# Tuning a minibinder against erythrocyte membrane protein 1

The surface this binder covered was built from β-strands and their neighbouring loops, with exposed backbone, acidic side chains and nonpolar patches. It belonged to erythrocyte membrane protein 1 from Chondromyces apiculatus, and the sequence used may represent a single domain. All structures and outcomes here came from a prediction model, so real binding may differ.

Target: MTTLVGASASRPAPMPPTHPTSTATLRSCIPFLLLLSAACGNVEADAMGAGDFEPADPGAFEVGSGEDDFEPVQPGAPLAIIGGRQGGYHIWISVRCGSCGPEMVLTYGVEDLDTGEALTPQGGIQSFEVLDEVNGWRLAAGLTAFLNTTDAHAHVGHRVRLWATGFMDDGSPLEAEVEAVISGVDYVDP

Starting binder, 63 residues: MEKRKKVRYQVNAFYEDGELTKVILTIIEEYEKNGKKRKRKSIFTSYKDPEKLLELFPYIEFL

Co-folded model of the target and the binder:
């Protein structure tokens, strides 16, 4: 038995990986200048470089549904629970971001707002994602919000909250949520 | 065409005084996209109802 893992919060505060130390080489400022100059160069790009591609919504971080693509969920919209052939239940979660990096650790989940019960495991589900670039968005589609219940039908007609969190490359927190109503259970059948 | 996805499970169960207090389920899915192999790693953590996660994980659908 080992007790190395102590994660308890729904938002773990993942520490950055332990650095190889030896960062004490601050004496040479040249690498330091290279780190700083990246921001200044962007002003010149505005001068007319005319990028071909722009983020569709640079500040956005959104949660929705969809297996293969992002499907927006309007507040109060119907949403089906998916019943698998093996007897498990899930909800499709998709997450998109306008300006985040190409990789992200996402945490996501579903809460039944009428009962107050978390339908996904406590603290949500972590997924390590390489985000696809689709139409100006960085996208993780078809995340499987596996429901921690054997009685999915008990939630039909209930309001649920879909939620997702993550972090920008600079460590800034991101979070999104949307409310839907469970319309039923759709079973996947061959 | 049938989808062919390989799934590996790693289950870590934690006990205190003989009682199960936490389960961490790590799932790695391996599949192909556009002829290239891809992986998705998901981590499920339960310490409110750890027995339930342990019971339910074989039924997780990965289609």
């Amino acid at each position: 038995m080992t007790t190395l893992v102590g994660a308890s919060a729904s938002r773990p505060a993942p520490m950055p990986p332990t650095h190889p130390t030896s960062t004490a080489t601050l004496r040479s400022c040249i690498p330091f200048l290279l780190l700083l100059s990246a921001a200044c160069g962007n002003v010149e790009a505005d001068a007319m470089g005319a990028g071909d591609f722009e983020p569709a919504d640079p500040g956005a971080f959104e949660v929705g549904s969809g297996e293969d693509d992002f499907e927006p969920v309007q507040p109060g919209a119907p949403l089906a629970i998916i019943g698998g052939r093996q007897g498990g239940y899930h909800i499709w979660i998709s997450v998109r971001c306008g300006s985040c990096g190409p990789e992200m650790v996402l945490t996501y989940g579903v809460e039944d707002l009428d009962t107050g019960e978390a339908l996904t495991p406590q603290g949500g589900i972590q997924s390590f994602e390489v985000l696809d670039e689709v139409n100006g968005w960085r996208l993780a589609a078809g995340l499987t919000a596996f429901l921690n219940t054997t009685d999915a039908h008990a939630h039909v007609g209930h309001r649920v909250r879909l939620w997702a969190t993550g972090f920008m490359d600079d460590g800034s927190p991101l979070e999104a949520e949307v409310e839907a109503v469970i319309s039923g259970v759709d079973y996947v059948d061959p | 065409m049938e989808k062919r996805k390989k799934v590996r499970y790693q289950v870590n169960a934690f006990y205190e005084d003989g009682e199960l207090t936490k389960v961490i389920l790590t799932i790695i899915e391996e599949y192909e996209k556009n002829g290239k192999k891809r992986k998705r790693k998901s981590i499920f953590t339960s310490y409110k109802d750890p027995e339930k996660l342990l019971e339910l994980f074989p039924y997780i659908e990965f289609l």

The binder's third strand paired with target Q126 and F128, basic residues on its second and third strands met target E129 and D132, and its helix lay across target Q86, F146 and N148. Each trial was made on the current lead and compared with it.

## Trial 1: I43L

Binder I43, in the third strand, made a backbone hydrogen bond with target Q126 and rested against F128. Leucine ranked lower, and the model could not place the variant reliably. Isoleucine's β-branched side chain favors strands more than leucine's does, which may have mattered at a paired edge.

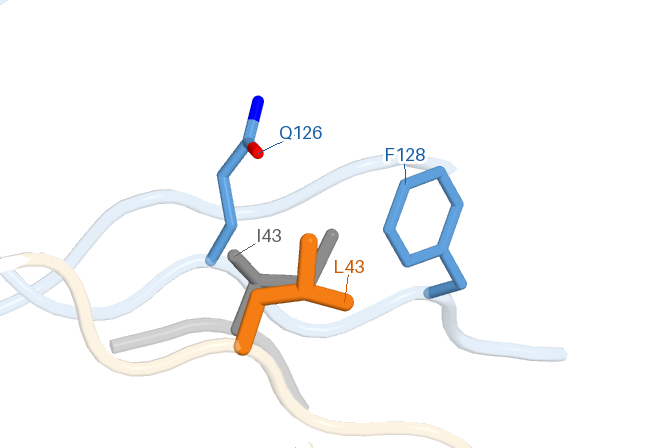
I43L overlaid on the earlier pose near target Q126 and F128, with the old side chain gray, the new one orange and target residues blue. Each close-up shows one of several predicted models, with close polar atoms joined by dashes; some don't hold up in repeat predictions, and the text doesn't count them.

## Trial 2: S42R

Next door, binder S42 only grazed target Q126 and S127. Arginine was a predicted loss and left the binding arrangement uncertain. A long, charged side chain may have been hard to accommodate so close to the paired strands.

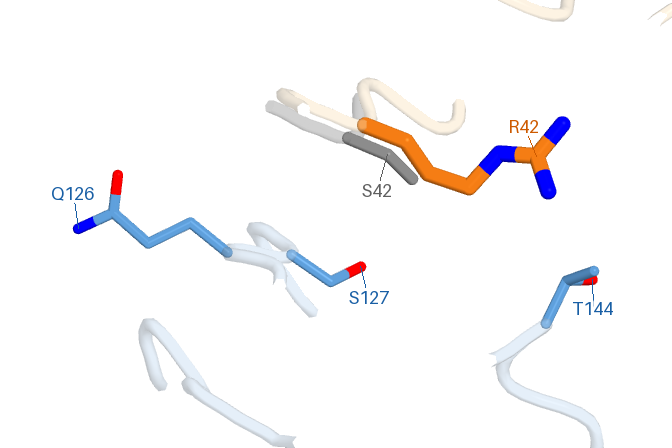
S42R overlaid on the earlier pose near target Q126, S127 and T144.

## Trial 3: E61A

Binder E61, in the helix, lay against target G84. Alanine was predicted to be tolerated, and the lead stayed. A61 had no consistent contact, but the binder moved, bringing its Y59 to target G88 and its L63 to H90 and F146. The glutamate appeared dispensable.

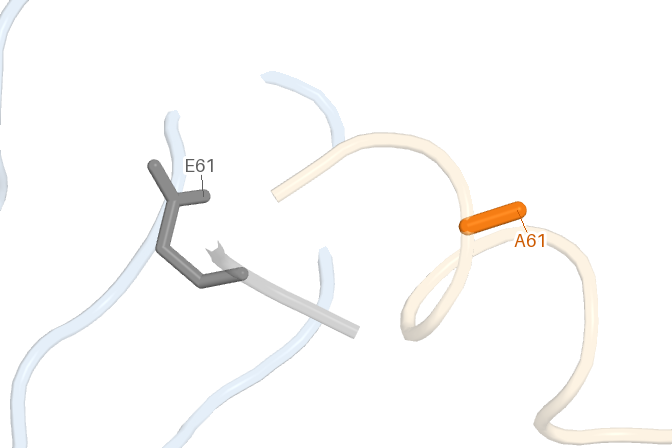
E61A, with the old binder overlaid on the new pose and no target residue close enough to draw.

## Trial 4: K33M and R40M

Binder K33, in the second strand, formed a salt bridge with target D132. Binder R40, in the third, formed one with target E129 and hydrogen-bonded to the backbone of A141 and G142. The double substitution ranked far lower, with no dependable placement. Methionine offers length without charge or hydrogen-bond donors, a likely problem here, though the two effects could not be separated.

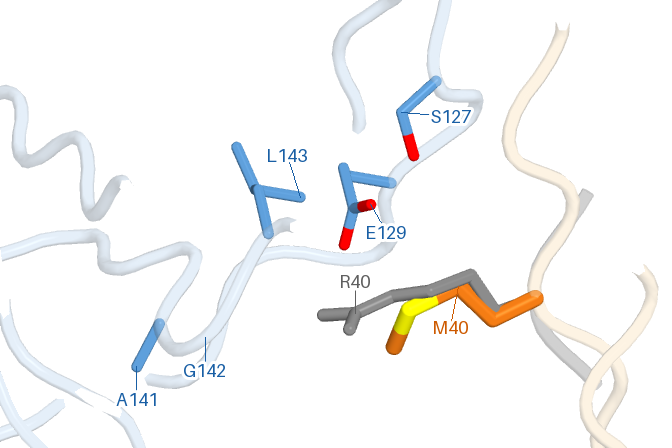
R40M overlaid on the earlier pose near target E129, A141 and G142.

## Trial 5: F44I and T45Y

In the third strand, binder F44 nestled among target P121, I125 and F146, while T45 brushed P121 and Q122. The pair came out far behind in the prediction, and its position on the target was unresolved. Removing the ring may have underfilled the nonpolar patch, or the added tyrosine may have crowded the target loop.

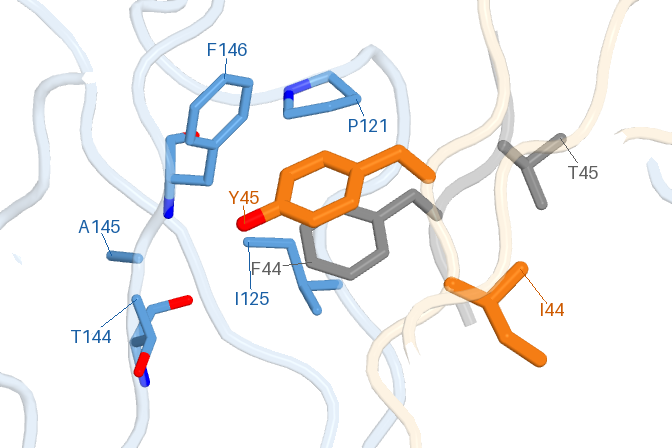
F44I and T45Y overlaid on the earlier pose near target P121, I125 and F146.

## Trial 6: R40E

This substitution changed binder R40 alone, the partner of target E129 and the A141–G142 backbone. It was predicted to be highly damaging, and no trustworthy complex emerged. Glutamate would probably repel E129, and it cannot donate hydrogen bonds to backbone carbonyls.

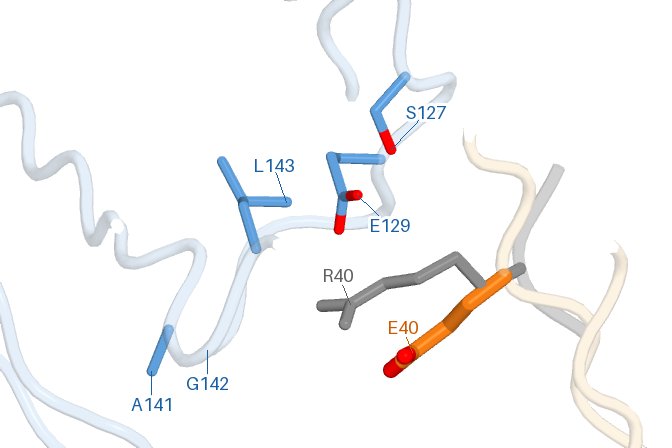
R40E overlaid on the earlier pose near target E129, A141 and G142.

## Trial 7: F44Y

Binder F44, seated against target P121, I125 and F146, received a hydroxyl group. The variant ranked higher and became the current lead.

Y44 kept those contacts and added hydrogen bonds to the backbone of target T144 and F146. The ring probably still filled the patch while the hydroxyl satisfied polar groups at its rim. As the binder resettled, its Y59 reached target G88 and its F62 reached Q86, while K48 and E61 lost their side-on contacts with target Q122 and G84.

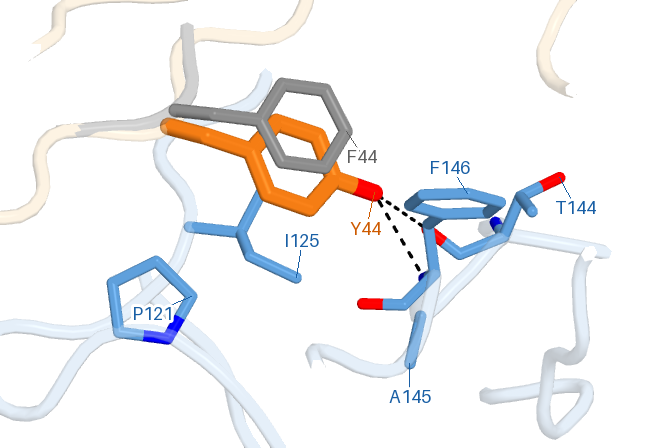
F44Y among target P121, I125, T144 and F146.

## Trial 8: Y9K and F62Y

Binder Y9, in the first strand, had no regular target contact, and F62, in the helix, leaned on target Q86. Together the substitutions gave a predicted loss. The binder shifted, K9 stayed off the target, and Y62 only skimmed target F146. Losing the Q86 contact could have contributed, as could an effect of K9 on the binder's fold.

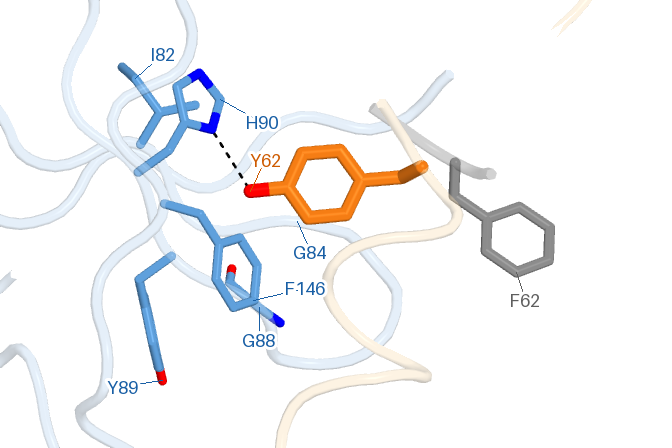
F62Y near target G88, H90 and F146, with the old binder overlaid on the new pose.

## Trial 9: R40I

In the current lead, binder R40 touched target L143 as well as bonding to E129, A141 and G142. Isoleucine brought a large predicted loss and no reliable placement. With the methionine and glutamate variants, this suggested that the site needed arginine's positive charge and hydrogen-bond donors, which nonpolar bulk could not replace.

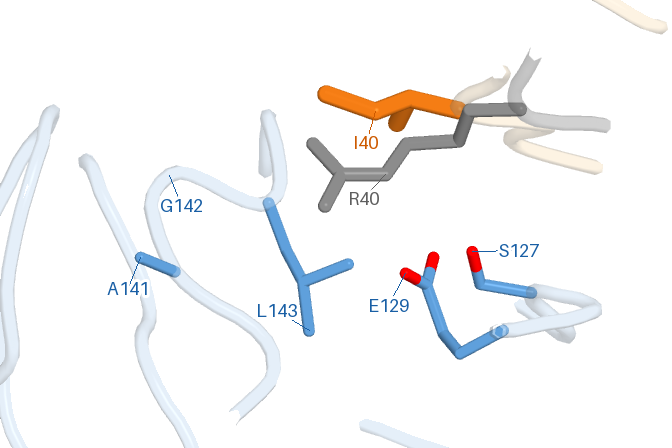
R40I overlaid on the earlier pose near target E129, G142 and L143.

## Trial 10: Q10K and F57I

Neither binder Q10, in the first strand, nor F57, in the helix, consistently touched the target. The pair was predicted to be advantageous, and both were carried forward. The new residues also stayed off the target, and binder L56 lost target T149 as the complex rearranged. The contacts did not explain this gain.

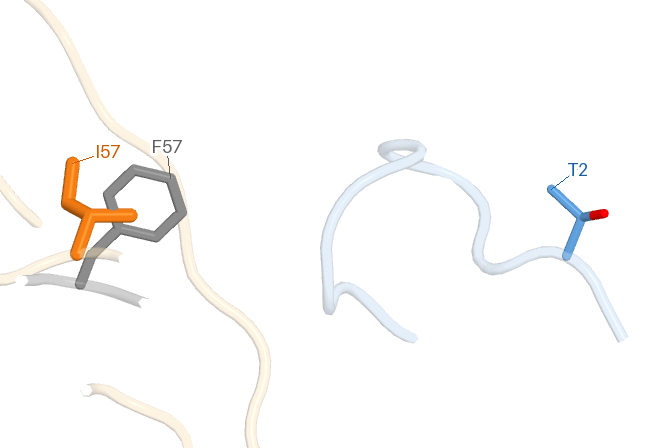
F57I with target T2.

## Trial 11: K33R and P58E

Binder K33 was paired with target D132, while P58, in the helix, had no steady partner. The variant ranked about level, so the lead was kept.

R33 preserved the salt bridge and E58 made no lasting contact. In a shifted arrangement, binder Y59 gained target Y89 and a hydrogen bond to the I82 backbone, and K52 met target N148. Binder Y44, however, lost target P121 and F146. These changes may have offset each other.

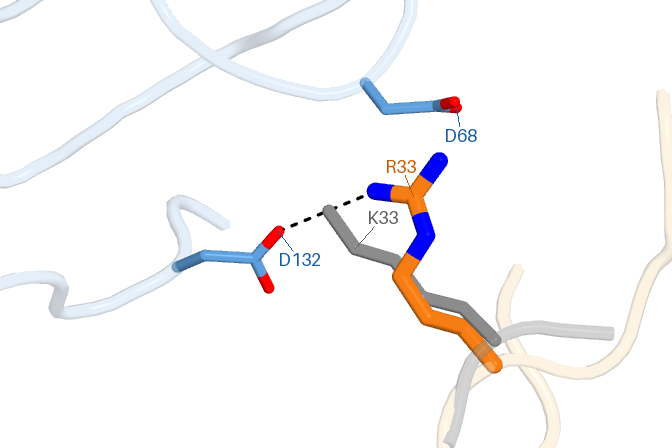
K33R near target D68 and D132.

## Trial 12: K33R and T45I

Binder K33, the partner of target D132, again became arginine, this time alongside a substitution of T45, which lightly touched target P121. This combination came out behind in the prediction.

R33 kept the salt bridge and added a hydrogen bond to the target A141 backbone, I45 still only grazed P121, and binder I27 reached target F146. The contacts gave no reason for the loss. The previous trial cast some suspicion on T45I, without isolating it.

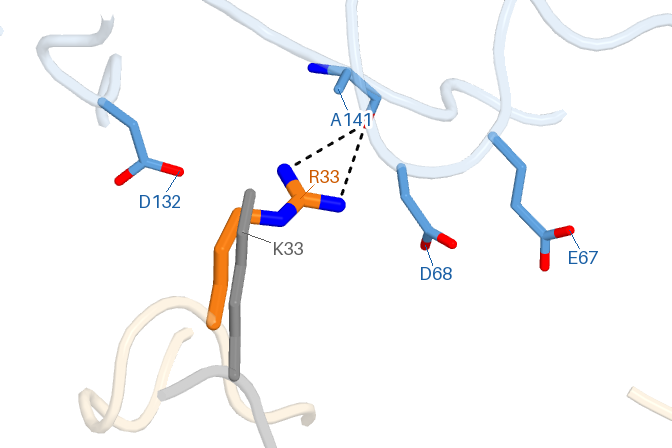
K33R near target D68, D132 and A141.

## Trial 13: E2I and Y59G

Binder E2, in the first strand, was free of the target, whereas Y59 lay from the helix across target Q86, G87 and G88. The variant ranked lower. After the binder moved, I2 brushed target E67 and D68, and G59 scarcely reached Q86 and G88. Glycine removes the ring and tends to loosen helices, making it the likelier cause, although E2I may have contributed.

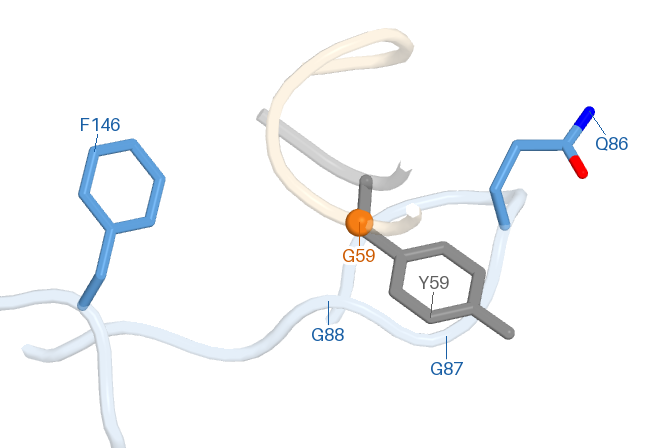
Y59G near target Q86, G87 and G88.

## Trial 14: K6M and F62W

Binder K6, in the first strand, had no stable contact, and F62 rested on target Q86. The prediction was essentially unchanged, and neither substitution was kept. M6 remained off the target, W62 still met Q86, and a shift brought binder K52 to target N148. The larger ring seemed to fit without offering much more.

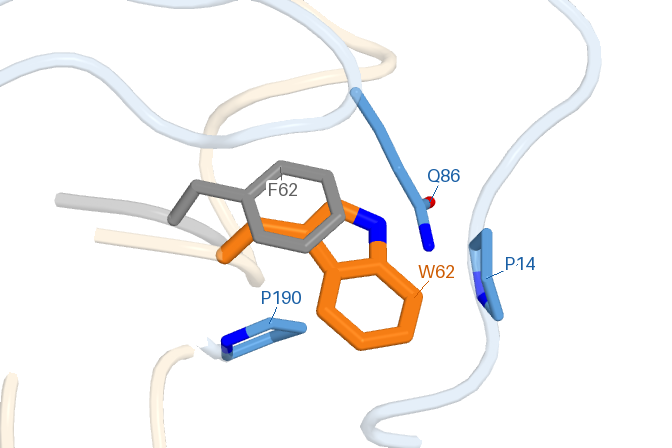
F62W near target P14, Q86 and P190, with the old binder overlaid on the new pose.

## Trial 15: E29S and R38Y

Binder E29, in the second strand, glanced off target T144, and R38, in the third, formed a salt bridge with target D132. The pair was predicted to be damaging.

S29 lost contact, while Y38 lay against D132 and hydrogen-bonded to it. The binder also moved, its K33 bonding to the target D68 backbone and its F62 reaching V188. A neutral hydrogen bond may have been a poor trade for a charge pair, though E29S could also have mattered.

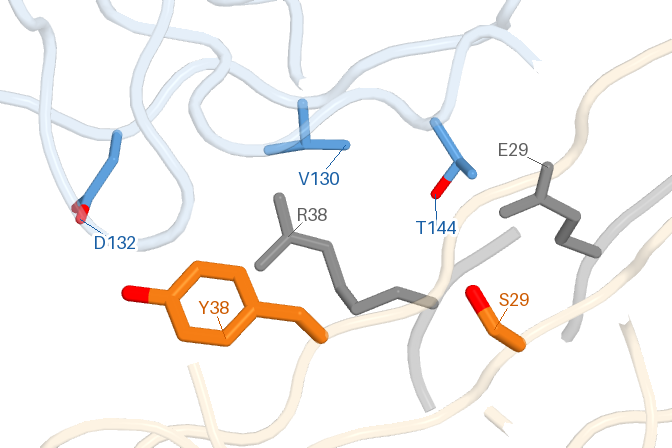
R38Y and E29S near target V130, D132 and T144.

## Trial 16: K5F and L56N

Binder K5, in the first strand, made marginal contact with target T144, and L56, in the helix, sat against target F146 and N148. The variant came out far ahead in the prediction and became the current lead.

F5 had no consistent target contact. N56 stayed against F146 and hydrogen-bonded to the backbone of target Y89 and L147. With the binder repositioned, its I27 reached target F146, its S46 met P121 and bonded to N148, and its F62 left Q86. Asparagine's amide can both donate and accept hydrogen bonds, so it plausibly anchored the helix to exposed backbone. Its share of the gain could not be separated from that of K5F.

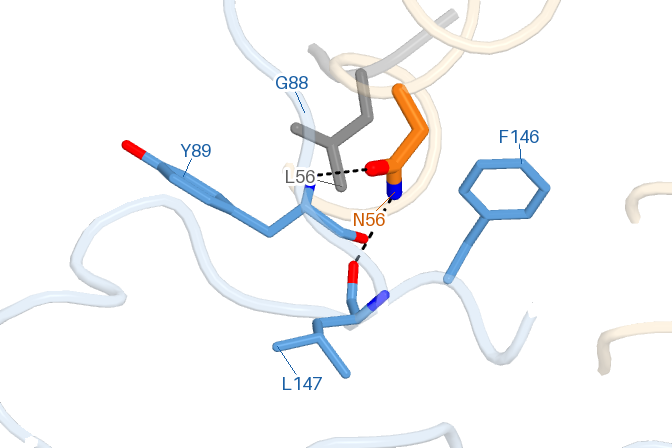
L56N near target Y89, F146 and L147, with the old binder overlaid on the new pose.

## Trial 17: F62Y

Binder F62 now lay against target V188 and D189. Tyrosine was predicted to be tolerated, leaving the lead in place. Y62 kept the same partners, so its hydroxyl apparently added little. Because these surroundings differed from those in trial 8, the result did not settle which substitution had caused that loss.

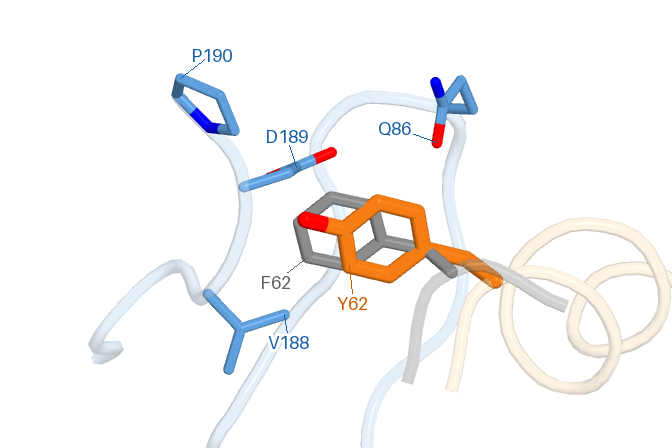
F62Y near target V188, D189 and P190.

## Trial 18: E16D and K33N

Binder E16, in the first strand, skimmed target M1 and T2, and K33 by now only brushed target D68, D132 and A141. The variant ranked far lower.

Neither shorter side chain kept a steady contact. As the binder shifted, its S46 lost target P121, its D49 lost a backbone hydrogen bond to N148, and its K52 lost T149. Removing positive charge near an acidic patch may have contributed, but such light original contacts did not explain the size of the loss.

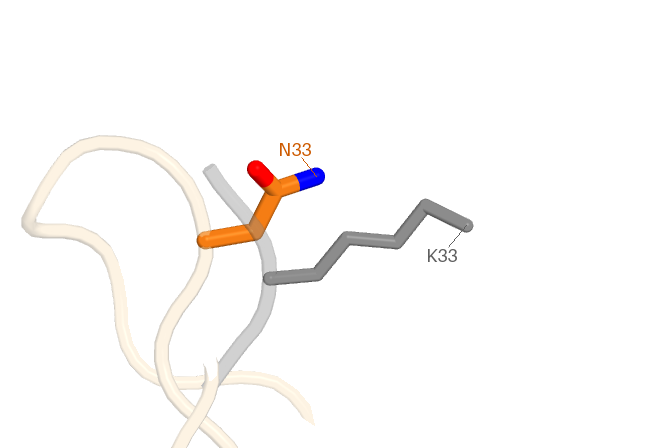
K33N, with the old binder overlaid on the new pose and no target residue close enough to draw.

## The final design

The best design came from trial 16 and carried K5F, Q10K, F44Y, L56N and F57I. It ranked far higher than the start, with a confidently predicted interface.

Final binder: MEKRFKVRYKVNAFYEDGELTKVILTIIEEYEKNGKKRKRKSIYTSYKDPEKLLENIPYIEFL

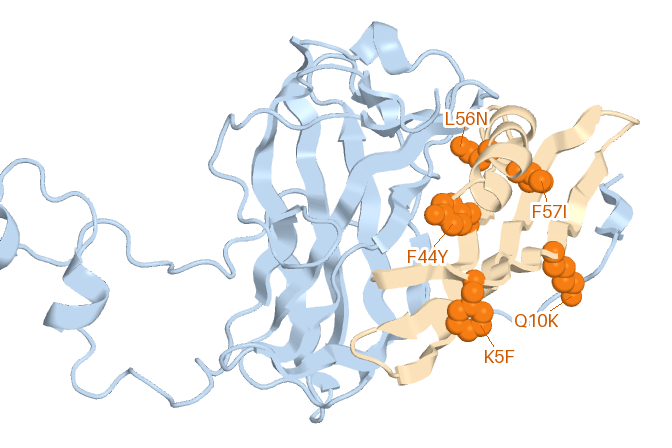
The final complex, with the target pale blue, the binder pale orange and the substituted side chains as orange spheres.

## What this target wants from a binder

The predictions favored strand pairing supported by positive charge. Binder K41 and I43 paired with target F128 and Q126, and in the final model binder A13 and Y15 also paired with target V5 and T3. Arginine at binder position 40, facing target E129 and the A141–G142 backbone, was the clearest requirement. R38 opposite target D132 and a basic residue at binder position 33 also looked worth keeping, on evidence from double substitutions.

Around target F146, the predictions favored side chains that combined close packing with hydrogen bonds to backbone. Tyrosine at binder position 44 had the most direct support. Asparagine at 56 and tyrosine at 59 fitted the same pattern, although neither was tested alone. Binder I27, I60 and L63 supplied nonpolar cover for F146, while positions 61 and 62 appeared more forgiving.

The changes to avoid, by these predictions, were acidic or nonpolar residues at binder position 40, arginine at 42 and leucine at 43. Removing the ring at 44 or 59 also looked risky.